Nanobody design against an actinomycete acyl carrier protein

The target is an acyl carrier protein from Actinomycetes: MTEAEVRERVSALVLDAAPVKTPAADGSLDLGGDLGYDSLGREELAALLEDEFAGLRIPDGVFVPRTLGEVEALVLGLLEASA

The starting nanobody, numbered sequentially along its chain: QVQLVESGGGLVQAGDSLRLSCAASGRSRHLNMMAWFRQAPGKEREFVAAINSVGRSTYYADSVRGRFTISKDNAKNTVNLRMNSLKSEDTAIYYCAAIHVFIAPENFVPEGFDYWGQGTQVTVSS

All structures and binding outcomes here are predicted by computer, and none has been measured.

1. The binder swaps S28D+F102Y send computed binding sharply down from the starting design, our first reference. Phe102, in the binder's CDR3 loop, rests against target Phe63, Glu70, Ala73 and Leu74, while Ser28 in CDR1 only grazes target Glu80. The candidate has no reliable pose. Tyrosine may bring a hydroxyl into a largely nonpolar patch, and aspartate may repel Glu80, but the two effects cannot be separated.

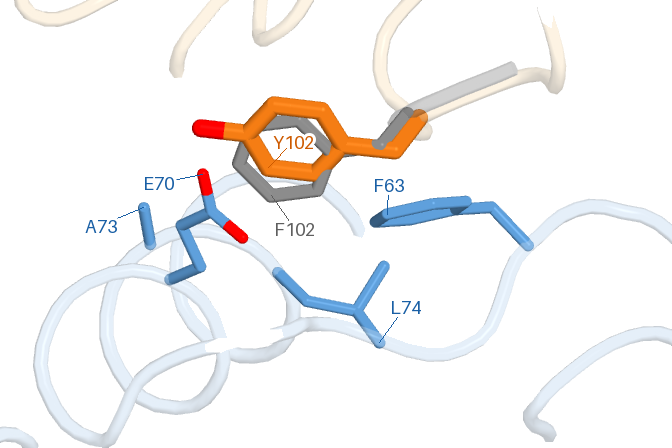
F102Y overlaid on the reference pose near target Phe63, Glu70, Ala73 and Leu74, with the old side chain gray, the new one orange and target residues blue. These views use one predicted model apiece and draw its polar contacts as dashes; only those that persist from model to model count as bonds in the text.

2. With S28T+R29P+G55A+F102W, computed binding falls steeply, and no dependable complex emerges. In the reference, binder Arg29 forms a salt bridge with target Glu3 and a backbone hydrogen bond to target Glu80. Proline removes the charge and restricts the backbone, while tryptophan may be too bulky for the Phe102 site. The swaps at 28 and 55 alter only marginal contacts.

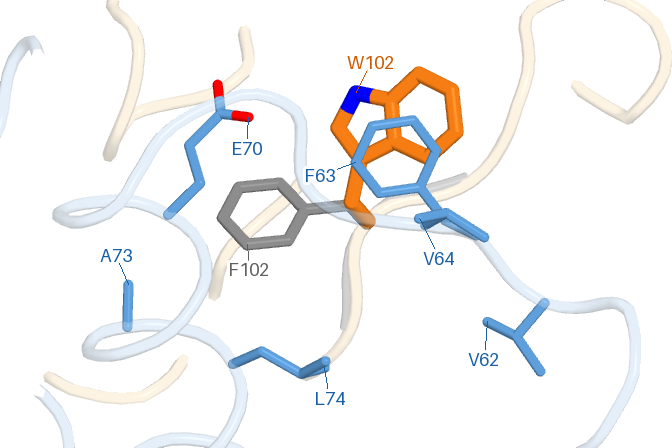
F102W overlaid on the reference pose beside target Phe63, Glu70, Ala73 and Leu74.

3. R29L+I103M takes computed binding far down. Leucine cannot pair with target Glu3 as binder Arg29 does, and it puts a hydrocarbon in acidic surroundings. Ile103 in CDR3 only brushes target Phe63, though its branched side chain could help shape the loop. With the new pose uncertain, either swap may be responsible.

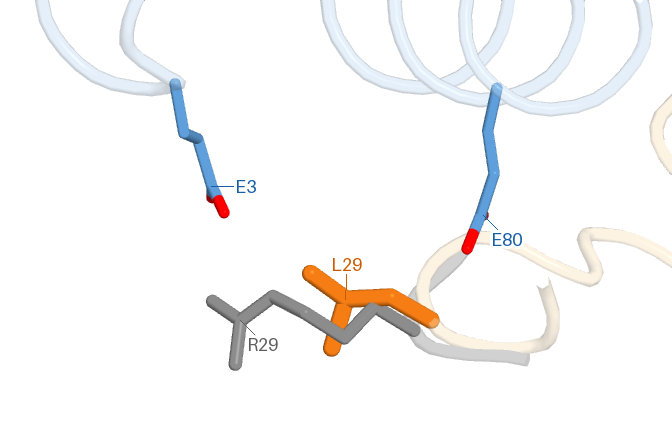
R29L with target Glu3 and Glu80.

4. L31I+N32S produces a large drop in computed binding. Binder Asn32, in CDR1, lies against target Ala73 and hydrogen bonds to its backbone, which the shorter serine may not reach. Binder Leu31 hardly meets target Glu80, but isoleucine branches closer to the backbone and could disturb the loop. The model finds no convincing pose.

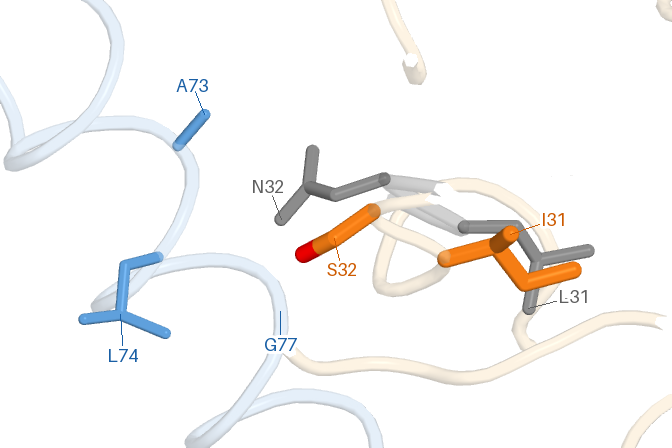
N32S and L31I overlaid on the reference pose near target Ala73, Leu74 and Gly77.

5. For R27K+S53L, computed binding goes up, and this candidate becomes the reference. Lys27 in CDR1 keeps arginine's positive charge, its packing against target Glu80 and its hydrogen bond to the backbone of target Ala83, but no longer packs against Ala83. Position 53 in CDR2 makes no lasting contact before or after, and binder Val54 loses touch with target Ala73. These contacts do not explain the gain.

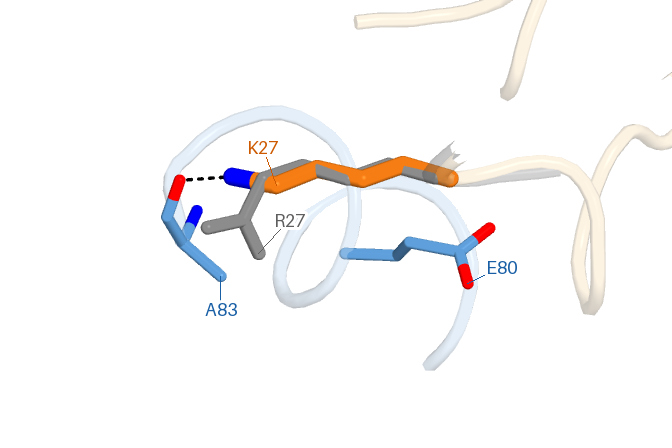
R27K with target Glu80 and Ala83.

6. Computed binding goes a long way down with H100F+Y115F, and the pose becomes unreliable. Binder His100, in CDR3, sits against target Gly77, Glu80 and Ala81 and hydrogen bonds to Glu80. Phenylalanine keeps a flat ring but cannot make that bond, a plausible cause of the loss. The accompanying swap removes a hydroxyl from Tyr115, which just skims target Ala81.

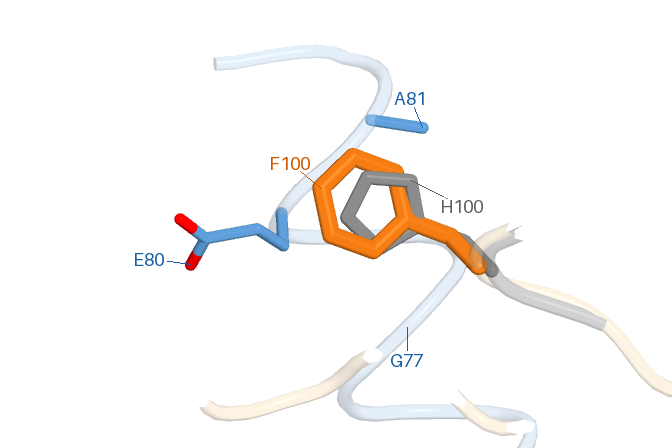
H100F with target Gly77, Glu80 and Ala81.

7. G55S+V101I raises computed binding, and both swaps join R27K+S53L in the new reference. Ile101 in CDR3 packs against target Leu74 and Leu78, as valine did, and Ser55 in CDR2 stays at the fringe of target Glu70. Isoleucine keeps valine's branching and adds a carbon, so it may fill the space by these leucines better. Neither swap is tested alone, however.

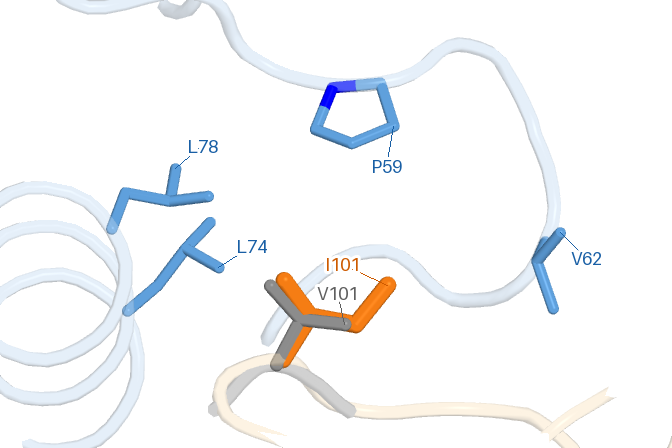
V101I with target Pro59, Val62, Leu74 and Leu78.

8. The pair I101L+I103D brings computed binding steeply down, with no trustworthy pose. Leucine is as large as binder Ile101 but branches farther out, so it may fit differently against target Leu74 and Leu78. Binder Ile103 has no stable target contact in this reference, yet aspartate there would add negative charge near an acidic protein and beside the nonpolar part of CDR3.

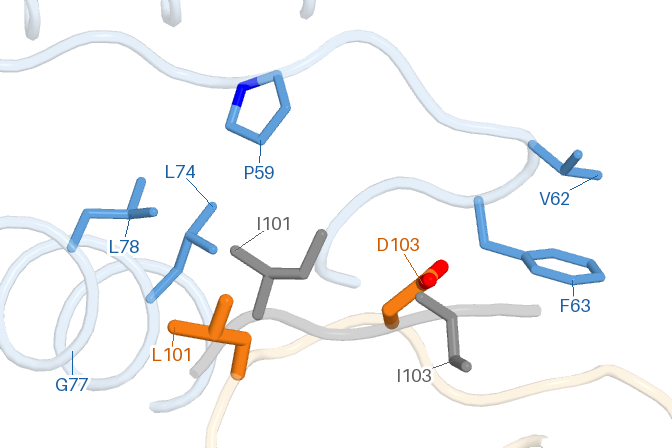
I101L and I103D with target Val62, Phe63, Leu74 and Leu78.

9. R29N+Y115S leaves computed binding about level, so the reference stays. Binder Asn29 gives up the salt bridge to target Glu3 but keeps the backbone hydrogen bond to target Glu80, and Ser115 loses tyrosine's faint contact with target Ala81. The salt bridge therefore looks dispensable, at least in this pairing, and its loss alone is an unlikely explanation for candidates 2 and 3.

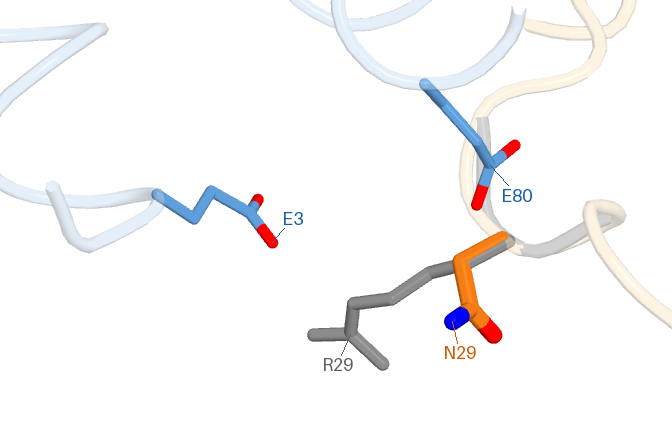
R29N with target Glu3 and Glu80.

10. Under R29Q+H100Q, computed binding drops heavily and no pose is well supported. Since binder position 29 has just tolerated an amide, suspicion falls more on His100. Glutamine can form hydrogen bonds but lacks a flat ring to lay against target Gly77 and Ala81. Together with candidate 6, this suggests that the site needs both histidine's shape and its polarity.

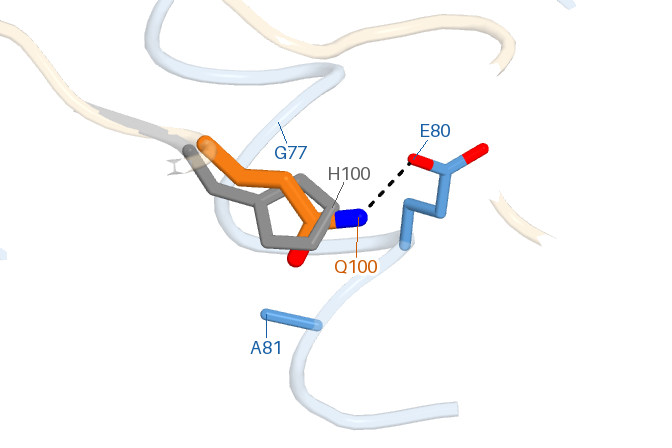
H100Q with target Gly77, Glu80 and Ala81.

11. N32D+N52G moves computed binding far down. Aspartate resembles binder Asn32 in shape but lacks its amide hydrogens, so it cannot donate a bond to the backbone of target Ala73. Glycine removes the CDR2 side chain with which Asn52 hydrogen bonds to target Glu70. Either loss could account for the absence of a credible pose.

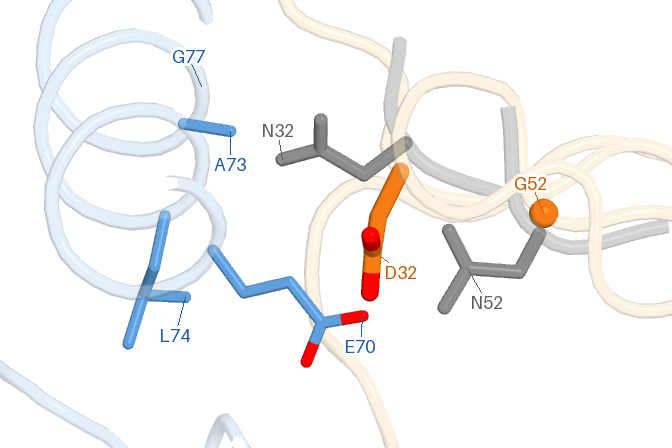
N32D and N52G overlaid on the reference pose near target Glu70, Ala73, Leu74 and Gly77.

12. Computed binding falls sharply for K27D+F102S+I103P+N107I, which has no dependable pose. Asp27 reverses a binder charge next to target Glu80, and Ser102 removes the ring that covers target Glu70, Ala73 and Leu74. Binder residues 103 and 107 have no regular target partners, though proline could reshape CDR3. Too much changes at once to single out a cause.

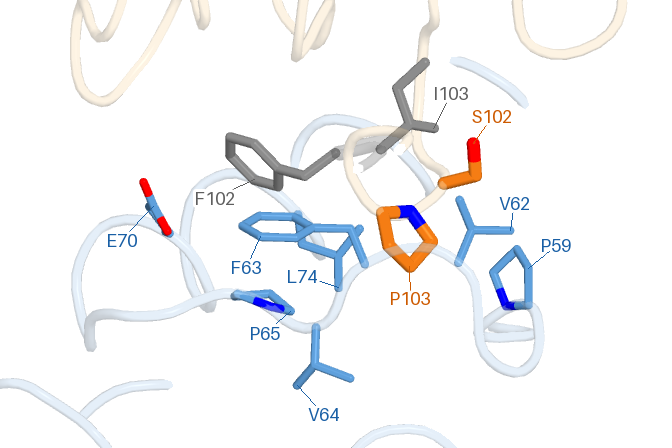
F102S and I103P overlaid on the reference pose near target Phe63, Pro65, Glu70 and Leu74.

13. F102M+Y115R gives a large decline in computed binding, and the pose is uncertain. Methionine is hydrophobic, but its flexible chain may not reproduce the broad face that binder Phe102 presents to target Ala73 and Leu74. Arg115 replaces a tyrosine at the binder's rim, near target Ala81, and its share in the result is unknown.

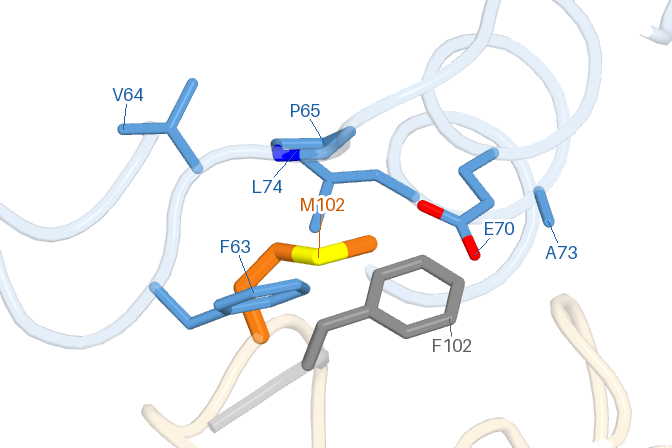
F102M overlaid on the reference pose near target Phe63, Glu70, Ala73 and Leu74.

14. With N32D+I103E, computed binding goes well down and again no reliable complex forms. Binder Asn52 is intact this time, so the repeated loss strengthens the case for Asn32's hydrogen bond to target Ala73. The case remains incomplete, because Glu103 also changes CDR3 and both swaps add negative charge against an acidic target.

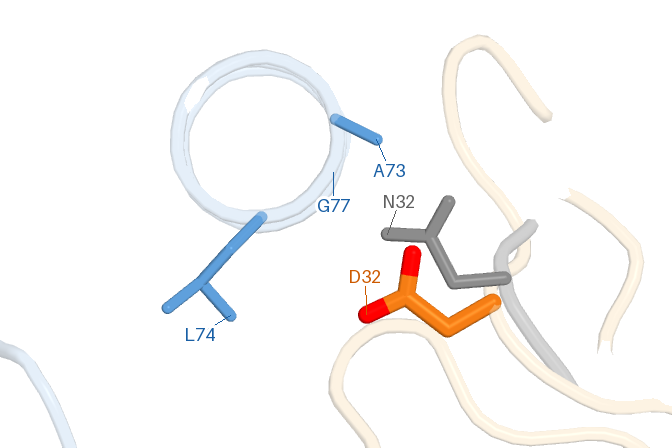
N32D overlaid on the reference pose near target Ala73, Leu74 and Gly77.

15. V54M+F102L lowers computed binding greatly. Binder Val54, in CDR2, leans on target Glu70, where the longer methionine may be hard to accommodate. Leucine keeps position 102 nonpolar but offers less surface than phenylalanine to target Glu70, Ala73 and Leu74. The pose is too doubtful to show new contacts.

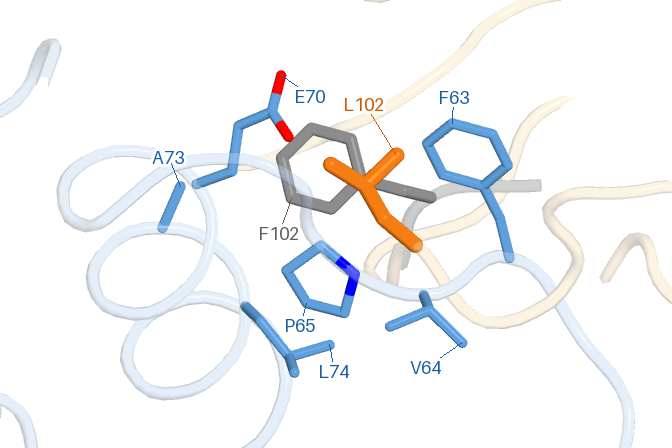
F102L with target Phe63, Glu70, Ala73 and Leu74.

16. F102L+I103V also takes computed binding far down. Here the new contacts can be read: binder Leu102 keeps target Leu74, leaves Glu70 and Ala73, and settles against Val64 and Pro65 in the target's loop. Binder Val103 lightly touches target Val64. The smaller side chain at 102 seems to cover the helix less well, and new contacts evidently need not mean stronger predicted binding.

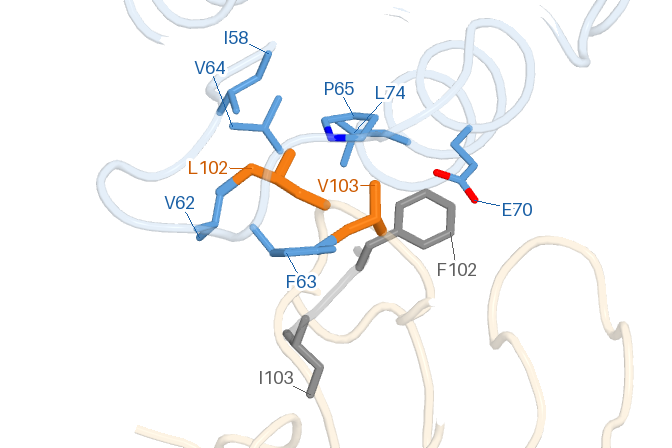
F102L and I103V with target Val64, Pro65, Glu70 and Leu74.

17. For F102S+I103M, computed binding is down by a wide margin, without a settled pose. Small, polar serine would leave target Ala73 and Leu74 poorly covered, and methionine replaces a binder isoleucine with no consistent contact. Larger, smaller, polar and aliphatic replacements of Phe102 have now all fared badly, which points to a close fit, although each came with other swaps.

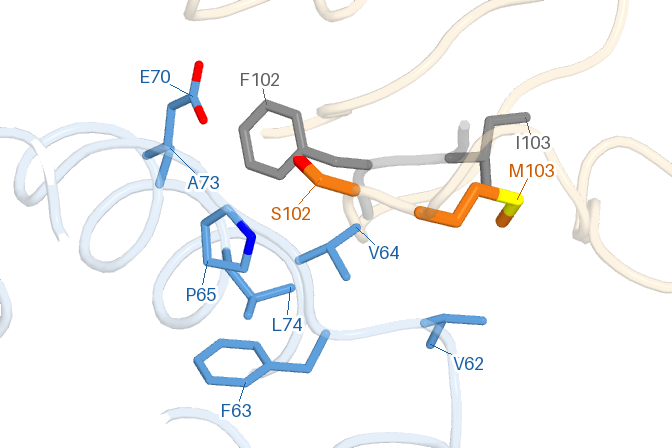
F102S and I103M with target Phe63, Glu70, Ala73 and Leu74.

18. R29F+N52K+S55A+A104L drives computed binding steeply down and leaves the pose unresolved. Phe29 puts a nonpolar ring near target Glu3. Lys52 could in principle pair with target Glu70, but may be too long for the place where asparagine bonds to it. Binder position 55 is peripheral and 104 has no firm contact, so their roles are unclear.

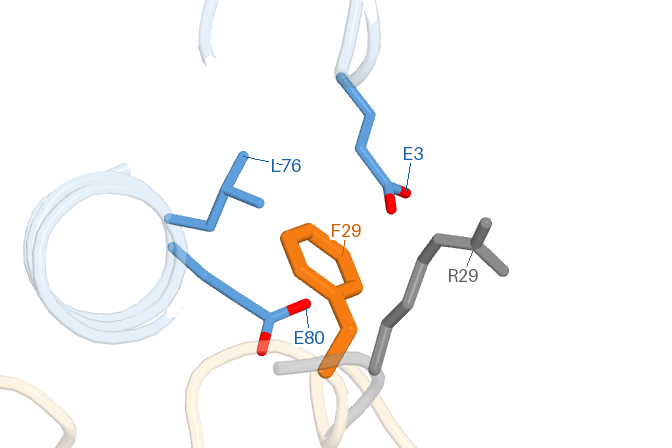
R29F overlaid on the reference pose near target Glu3, Leu76 and Glu80.

19. With I99T+N107D+G112S+Y115S, computed binding goes up, and this candidate becomes the reference. All four swaps lie in CDR3, and none of the new residues holds a steady contact with the target. Only Tyr115 had even a faint one, with target Ala81. The contacts do not explain the gain, though a more polar side chain or a less flexible backbone might favor the loop's bound shape. No single swap can be credited.

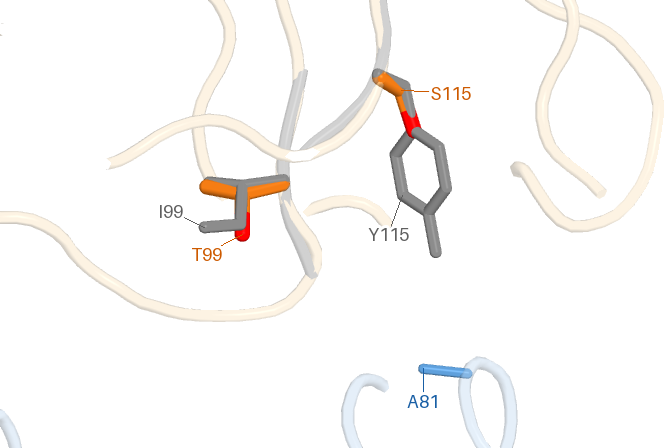
Y115S and I99T with target Ala81.

Candidate 19 is the best design overall, with computed binding far above the start and a confidently predicted interface. It carries R27K+S53L, G55S+V101I and I99T+N107D+G112S+Y115S.

Its sequence is: QVQLVESGGGLVQAGDSLRLSCAASGKSRHLNMMAWFRQAPGKEREFVAAINLVSRSTYYADSVRGRFTISKDNAKNTVNLRMNSLKSEDTAIYYCAATHIFIAPEDFVPESFDSWGQGTQVTVSS

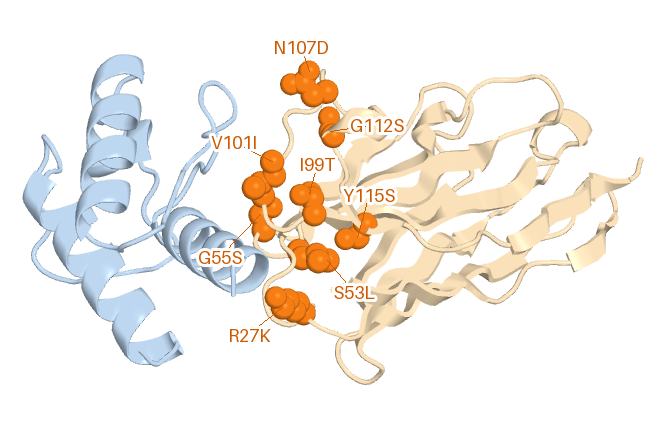
The whole final complex, with the target pale blue, the binder pale orange and side chains that differ from the start as orange spheres.

The predictions favor a binder that lies along the target helix running through Glu70 to Ala81, with hydrophobic CDR3 residues at the center. Phenylalanine is the preferred side chain at binder position 102, where in the final design it meets target Pro65, Glu70 and Leu74. Position 101 suits valine or isoleucine against target Leu74 and Leu78, with isoleucine in the best design.

Around this center, the predictions favor well-placed hydrogen bonds. Binder His100 combines a ring against target Gly77 and Ala81 with a bond to Glu80. Binder Asn32 bonds to the backbone of target Ala73, and binder Asn52 to target Glu70, which binder Val54 also touches. In CDR1, Lys27 reaches the backbone of target Ala83, while Arg29 and His30 make backbone bonds to target Glu80 and His30 also packs against target Glu3 and Leu76. Arg29's salt bridge to Glu3 appears optional.

The predictions disfavor replacing binder Phe102, His100, Asn32 or Asn52, and placing acidic residues at 27, 28, 32 or 103 or nonpolar ones at 29. Every candidate that alters Ile103 also loses, despite its minimal contact. These warnings all come from combined swaps, so they are provisional for any one position. The gains in computed binding come from keeping the central chemistry, with conservative swaps at the interface and freer changes at positions that touch the target little or not at all.